Nanobody Recognition of a Type VI Secretion Protein

The site on this type VI secretion protein from Pseudomonadota poses a problem of mixed chemistry. Exposed phenylalanine and leucine side chains lie among acidic, basic and amide groups, so a binder must cover nonpolar surface while satisfying the polar groups beside it. The binder here is a nanobody of 125 residues.

Target sequence: MSARLFLTFGFALLAGCSFFGPKVDLDSLTLDVAPKANDDTPIAVDFIAVNDPDLLKQLSGISARQWFAEREQYQRDYRQLMSVWGLELVPGQFIDRQPFPLGGKRAAGLLVFASYNTPGAHRLRLDDQSDAWLKFDSREMSLVSKEN

Starting nanobody: QVQLVESGGGLVQAGGSLRLSCAASGRTSNIVGVGWFRQAPGKEREFVAAIIFITGSKYYADSVKGRFTISRDNAKNTVYLQMNSLKPEDTAVYYCAAGVVDEEDYYGPDYTIYWGQGTQVTVSS

This is the structural model for those sequences.
């Protein structure tokens, strides 16, 4: 029966859509924490591969403070729609080209939250690179564009 | 582990309506969502619509938005595609696909995609 062979022949993708869509392209991370970042305190960082566009839109509207306060409930409610990996970074830390554990997960998008002490969303969207350099400055994280 | 059977295809006039069904059997409790795709002769298979079971979220290709509606029976084993205002360009074999979480690792789910065998829709002018 060759009908299944036809079925694996190509498919249409919607930007930021459904679990039928693309896989996370990101394979490796460089994590670059400035000396005395975050008032010289550790920074928790969570990466979230979200495979539902409506959930992705919802999470794209919250701050890191809200994510870290509510993440247990989000994981209980939406366990089958998200994959989460996190770590704690310290001021002055440099991690060169760490393998990214969520690479290859199907996702509508990839979000990052960082637990800075200062006000702000402290959230990034990482959708379209195979290697990323994240810089954690005194009051904010950013993506260094040279990793494209 | 999951079998999908499409039904409801056929020949219909332009402007008409048709309802496709995707009936799932086997280990259906692990299905996270169902999508519809279509493939016309000489063209690549394209996304049509999807529904995510946990959130109830529905997604449509721009070419069918406003004309097609995806829905799920509360019995949880059948997903429908209501196709209204049909055009000759809608002529294709329509496939349903299910996203199934067969395995999870420490970080979250891994999905397997199961496909039905397809049902022909032909829209005559």
């Amino acid at each position: 029966m060759s009908a299944r062979l036809f079925l694996t022949f190509g498919f249409a993708l919607l930007a930021g859509c459904s679990f039928f869509g693309p896989k996370v392209d990101l394979d490796s991370l460089t994590l670059d924490v400035a000396p005395k970042a975050n008032d010289d305190t550790p920074i928790a960082v969570d990466f979230i591969a979200v495979n539902d566009p409506d959930l992705l839109k919802q999470l794209s509207g919250i701050s890191a403070r809200q994510w870290f306060a509510e993440r247990e409930q989000y994981q209980r409610d939406y366990r089958q729609l998200m994959s989460v990996w996190g770590l704690e970074l310290v001021p002055g830390q440099f991690i060169d080209r760490q393998p990214f554990p969520l690479g290859g997960k199907r996702a509508a998008g990839l979000l990052v939250f960082a637990s800075y002490n200062t006000p702000g969303a402290h959230r990034l969207r990482l959708d379209d690179q195979s290697d990323a350099w994240l810089k954690f400055d005194s009051r904010e994280m950013s993506l260094v564009s040279k990793e494209n | 582990q999951v079998q999908l059977v499409e039904s409801g295809g056929g020949l219909v006039q332009a402007g008409g309506s048709l309802r496709l069904s995707c009936a799932a059997s086997g280990r259906t409790s692990n299905i996270v969502g169902v999508g519809w795709f279509r493939q016309a002769p000489g063209k690549e298979r394209e996304f049509v619509a999807a529904i995510i079971f946990i959130t109830g979220s529905k997604y449509y290709a721009d070419s069918v938005k406003g004309r097609f509606t995806i829905s799920r029976d509360n019995a949880k084993n059948t997903v429908y595609l209501q196709m209204n205002s049909l055009k000759p360009e809608d002529t294709a074999v329509y496939y349903c696909a299910a996203g199934v979480v067969d395995e999870e690792d420490y970080y979250g789910p891994d999905y397997t995609i199961y496909w039905g065998q397809g049902t022909q829709v032909t829209v005559s002018s």

Residues are numbered sequentially along each chain, not by an antibody convention. All structures and binding changes come from computational prediction, not measurement. Each step applies substitutions to the baseline, the best design so far.

At the outset, the nanobody's CDR2 loop lies against target Phe19, Asp52 to Asp54, Tyr78 and Leu81. Its CDR3 loop reaches from target Phe19 and Phe20, past Arg79 and Gln80, to the strand bearing Val84 and the basic pair Lys105 and Arg106.

Step 1. Compared with the baseline, the binder carrying Y111S in CDR3 shows a loss of predicted affinity. Tyr111 packs against target Phe19, Asn51 and Arg106 and hydrogen-bonds to the backbone of Gln80. Serine only grazes Arg106, its hydroxyl presumably too close to the main chain to reach the old partner. A new contact between binder Ala50 and target Cys17 does not compensate, and Tyr111 stays.

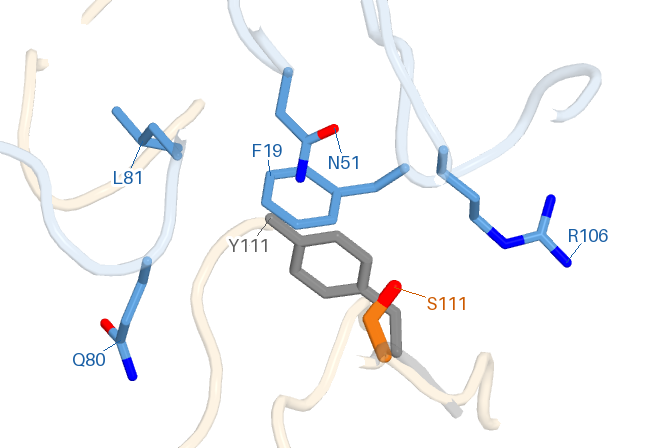
Y111S beside target Phe19, Asn51, Gln80 and Arg106, with the old side chain gray, the new one orange and target residues blue. Throughout, dashed lines are the polar contacts of just the one model drawn; the text counts only contacts that most of the models share.

Step 2. With P109T in CDR3, the modelled interaction is undermined. Pro109 rests on target Gln80, and its backbone hydrogen-bonds to Lys105. Threonine trades these for packing on target Asn51, Leu81, Met82 and Arg106 and hydrogen bonds to Ser83 and Arg106. The whole binder shifts, and its Tyr107 loses both the backbone pairing with target Val84 and the packing on Trp85. The new contacts apparently cannot repay that disruption, so proline is kept.

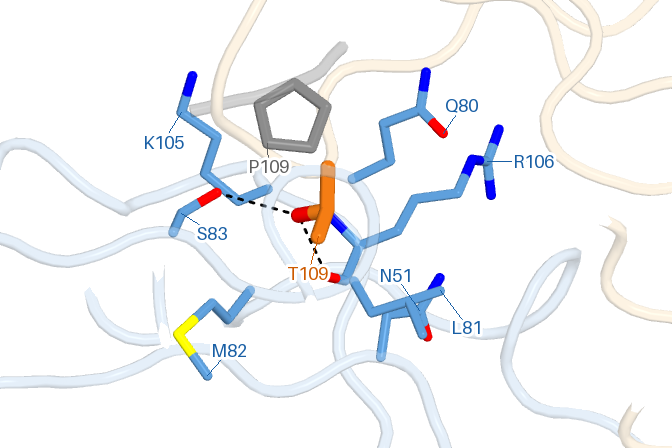
P109T among target Asn51, Gln80, Ser83, Lys105 and Arg106.

Step 3. For the CDR3 mutant Y107F, predicted target binding is essentially preserved. Phenylalanine makes the same backbone hydrogen bond with target Val84 and lies against Trp85, Pro101 and Leu102 as tyrosine does. The hydroxyl therefore seems dispensable in this nonpolar setting. With no clear gain, the baseline retains tyrosine.

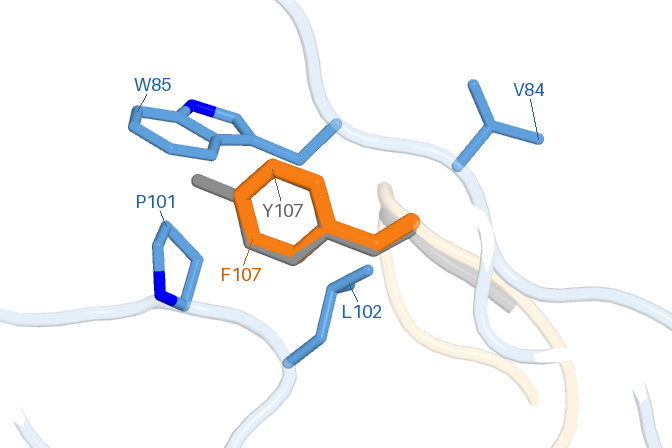
Y107F with target Val84, Trp85, Pro101 and Leu102.

Step 4. Should G35A be made in CDR1, recognition of the target is expected to continue much as before. Glycine hardly reaches target Phe20, whereas the methyl group of alanine packs against the ring. The contact is chemically suitable but perhaps too small to matter, and it is not carried forward.

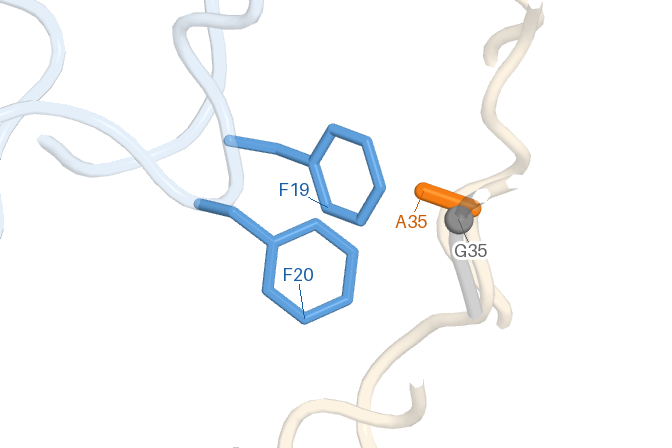
G35A near target Phe19 and Phe20.

Step 5. Relative to the baseline, the binder carrying V101I/D110E in CDR3 shows a gain in predicted affinity. Isoleucine packs on target Gln80 as valine does, with one more carbon to offer. Glutamate keeps aspartate's salt bridge to target Lys105, and its longer chain also packs against that lysine. Binder Ile54 meanwhile loses contact with target Leu81. Either substitution could supply the benefit, and both enter the baseline.

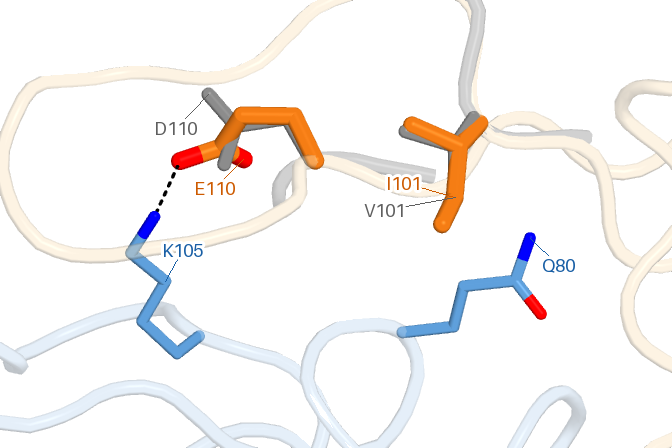
V101I/D110E with target Gln80 and Lys105.

Step 6. Owing to Y111V, the computed interaction is weakened. Valine still touches target Phe19 but gives up the packing on Asn51 and the hydrogen bond to the Gln80 backbone. Binder Ile54 also moves from target Gln80 to Leu81. Since a small nonpolar residue fails as a small polar one does, the position probably needs tyrosine's combination of reach and polarity. The baseline is unchanged.

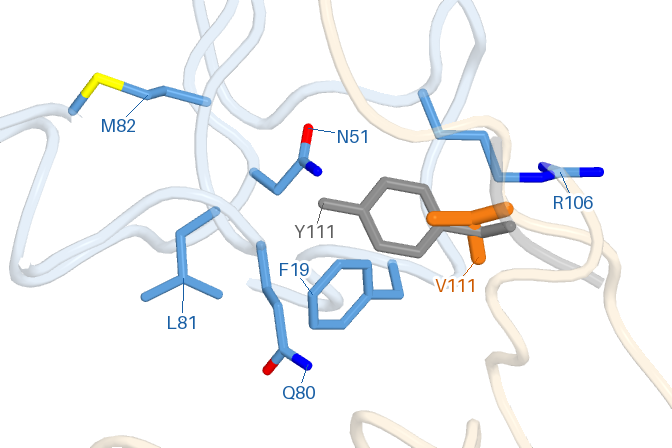
Y111V among target Phe19, Asn51, Gln80 and Arg106.

Step 7. In the CDR3 double mutant A98Y/P109V, predicted binding is diminished. Despite its size, Tyr98 only skims target Phe20, as alanine does. Val109 keeps the packing on target Gln80, but the backbones of binder residues 108 and 109 both lose their hydrogen bonds to Lys105, and binder Tyr111 leaves target Asn51. The lost bonds are a plausible cause, although this pair alone cannot apportion the effect. Neither substitution is retained.

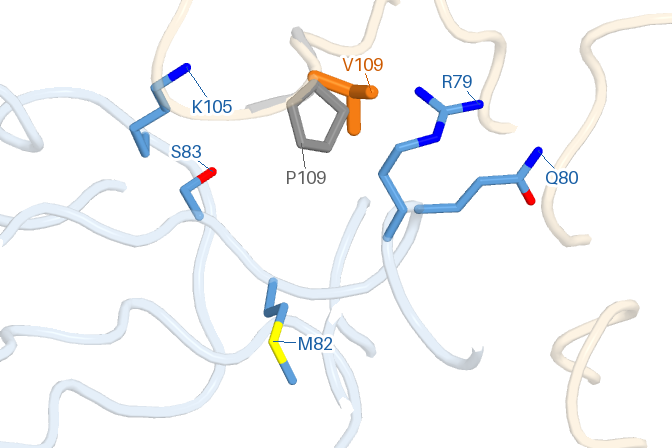
P109V near target Arg79, Gln80 and Lys105.

Step 8. If A98S is made, recognition is predicted to remain about the same. Serine, like alanine, sits at the fringe of target Phe20, and its hydroxyl finds no partner on the target. Framework Phe47 of the binder picks up a contact with target Gly16, to no evident benefit. Ala98 stays.

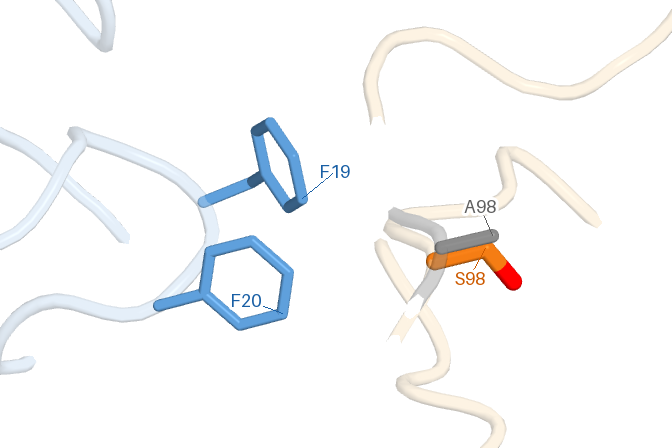
A98S near target Phe19 and Phe20.

Step 9. Against the baseline, the binder carrying P109V alone shows lower predicted affinity. Packing on target Gln80 survives, yet binder residues 108 and 109 again release Lys105 from their backbones. This substitution is thus harmful even without A98Y. Both threonine and valine forfeit the bond from position 109, suggesting that the proline ring holds the loop in a shape that presents its carbonyl oxygens to the lysine. Pro109 remains.

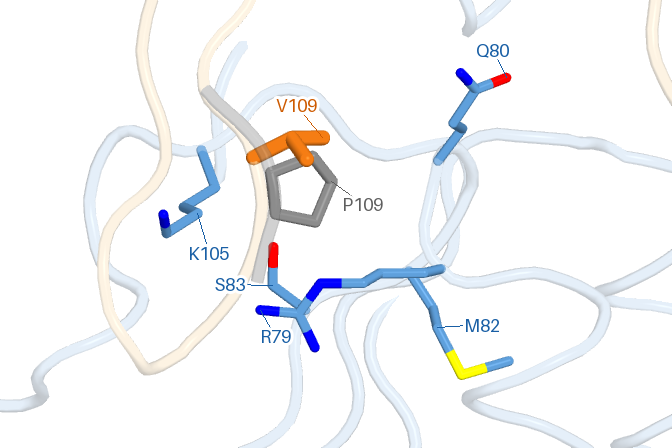
P109V with target Gln80, Met82, Ser83 and Lys105.

Step 10. As a result of I52R in CDR2, the modelled interaction is severely undermined. Ile52 sits against the nonpolar side chains of target Phe19 and Leu81. Arginine keeps those contacts and adds a salt bridge to target Asp52 and hydrogen bonds to Ser18 and the Asn51 backbone. However, binder Val32 loses target Gln80, Thr55 loses Tyr78, and Tyr59 loses its bond to the Asp54 backbone. A long, charged residue probably crowds its neighbours and is costly to bury here. It is not adopted.

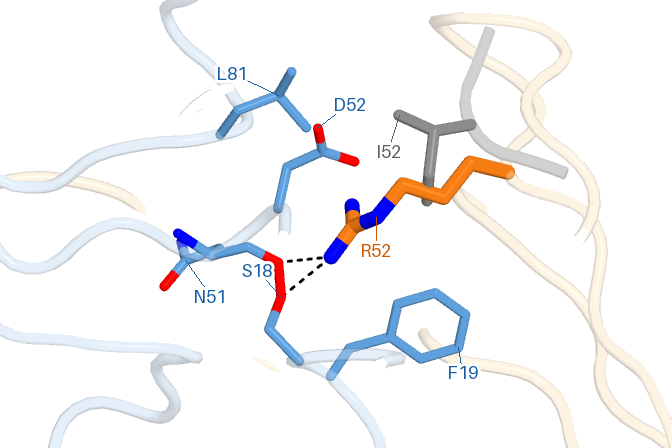
I52R among target Ser18, Phe19, Asn51, Asp52 and Leu81.

Step 11. With the CDR2 mutant Y59N, computed binding is roughly maintained. Tyrosine packs on target Pro53 and Asp54 and hydrogen-bonds to Asp52 and the Asp54 backbone, whereas asparagine merely brushes Ala15 to Cys17 and Pro53. Binder Thr55 now packs on target Asp52 and Ser57 hydrogen-bonds to it, which may offset the loss. The baseline keeps Tyr59.

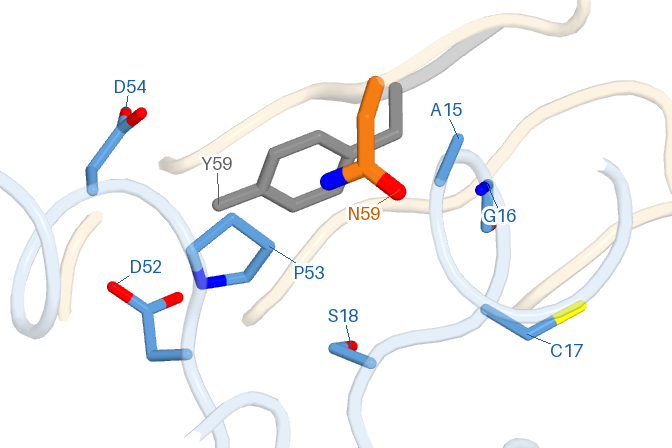
Y59N near target Ala15 to Cys17 and Asp52 to Asp54.

Step 12. Should I54P be made in CDR2, recognition is expected to improve. Isoleucine lies against target Tyr78 and Gln80, while proline settles on Leu81, and binder Tyr107 gains packing on target Val84. The compact, nonpolar ring suits a leucine partner and may also steady the loop. Pro54 joins the baseline.

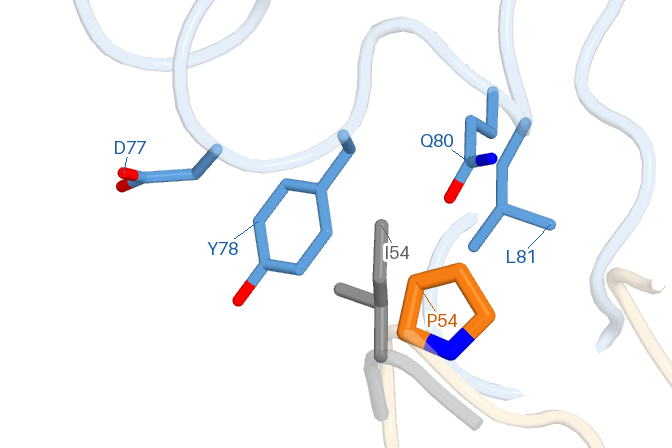
I54P beside target Tyr78, Gln80 and Leu81.

Step 13. Compared with that baseline, the binder carrying G99L in CDR3 gains predicted affinity. Glycine scarcely contacts target Phe19 and Phe20, but leucine packs on both, plausibly filling space and shielding the rings from water. Binder Tyr111 gives up its contact with Phe19, and binder Thr55 acquires a hydrogen bond to target Asp52. Leu99 is carried forward.

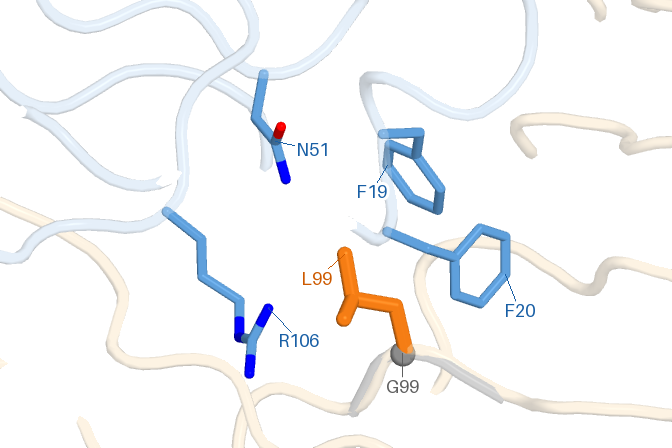
G99L with target Phe19, Phe20, Asn51 and Arg106.

Step 14. Because of P54F/Y111T, the predicted interaction is impaired. Phe54 contacts target Asp77 in place of proline's partners, Gln80 and Leu81, and binder Thr55 and Ser57 lose their respective contacts with target Asp52 and Asp54. Thr111 hydrogen-bonds to target Arg106 but abandons Asn51 and the Gln80 backbone. The result agrees with the earlier replacements of Tyr111, although both loops are disturbed and either could be responsible. The baseline stands.

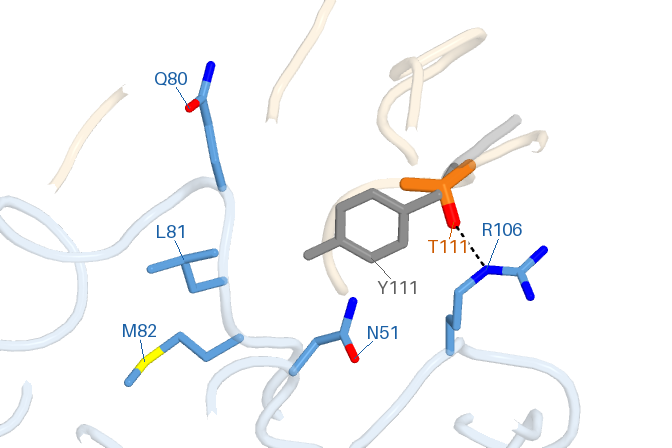
Y111T among target Asn51, Gln80 and Arg106.

Step 15. For the CDR1 mutant S29P, modelled binding is about unchanged. Serine and proline alike make only glancing contact with target Gln80. Stiffening the backbone this far toward the edge of the interface appears to matter little, and Ser29 stays.

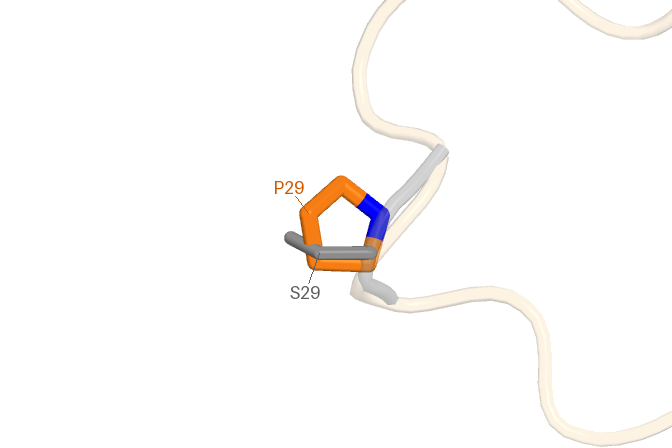
S29P, with no target residue close enough to be drawn.

Step 16. If Y107W/Y111F is made, recognition is predicted to deteriorate sharply. Trp107 retains the backbone pairing with target Val84 and the packing on Trp85, Pro101 and Leu102. Phe111 still packs on target Asn51 and Arg106 but has no hydroxyl for the Gln80 backbone. That bond disappears with every replacement of Tyr111, making it a likely contributor. Strain from the bulkier tryptophan cannot be excluded, and the contacts alone do not explain so large a loss. Both tyrosines remain.

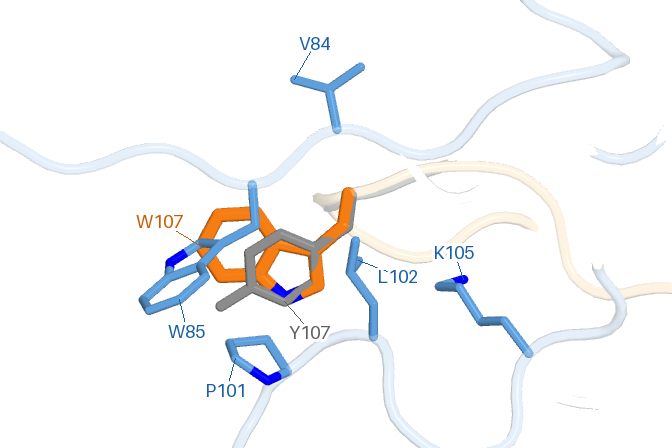
Y107W with target Val84, Trp85, Pro101 and Leu102.

Step 17. In comparison to the baseline, the binder carrying I52V shows higher predicted affinity. Valine packs on target Phe19, Asp52 and Leu81 just as isoleucine does, so the contacts offer no direct explanation. Taken with the arginine result, the gain suggests a confined space best filled by a small nonpolar side chain. Val52 is adopted.

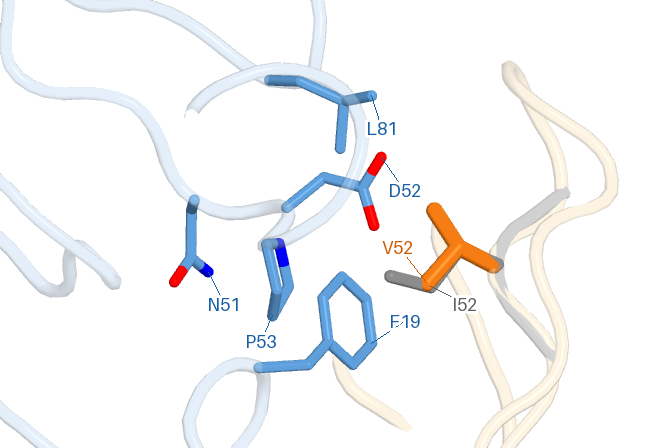
I52V among target Phe19, Asp52 and Leu81.

The best design overall carries I52V/I54P/G99L/V101I/D110E. It is predicted to bind far better than the starting nanobody, and its interface is modelled with confidence.

Final nanobody: QVQLVESGGGLVQAGGSLRLSCAASGRTSNIVGVGWFRQAPGKEREFVAAIVFPTGSKYYADSVKGRFTISRDNAKNTVYLQMNSLKPEDTAVYYCAALVIDEEDYYGPEYTIYWGQGTQVTVSS

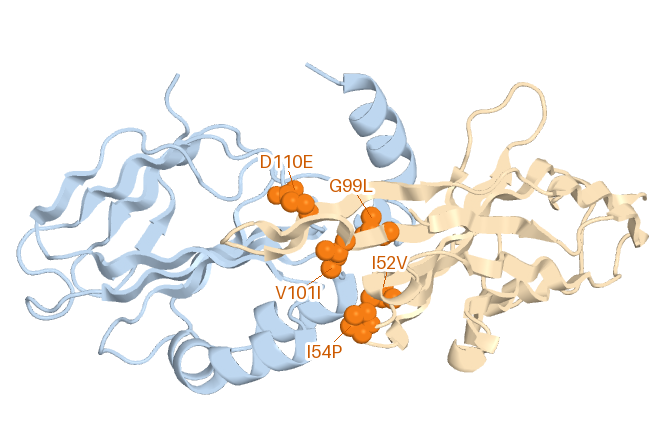
The final complex, with the target pale blue, the binder pale orange and the side chains that differ from the start as orange spheres.

The predictions favor a binder that covers target Phe19, Phe20 and Leu81 with well-fitted aliphatic side chains: valine at position 52, proline at 54 and leucine at 99. In CDR3 they favor Tyr111, whose hydroxyl reaches the target's Gln80 backbone, and Pro109, which with Gly108 offers backbone hydrogen bonds to target Lys105. Binder Glu104 pairs with target Arg79, and Asp105 and Glu110 with Lys105, though only position 110 is varied and its glutamate is supported only jointly with Ile101. At position 107, tyrosine or phenylalanine serves against target Trp85, Pro101 and Leu102.

The same predictions tolerate the single substitutions tried at binder positions 29, 35, 59 and 98 without rewarding them. They argue against replacing Pro109 or Tyr111 and against a long, charged side chain at position 52. On this surface, new polar contacts appear to be a poor exchange when they displace the packing and backbone hydrogen bonds already in place.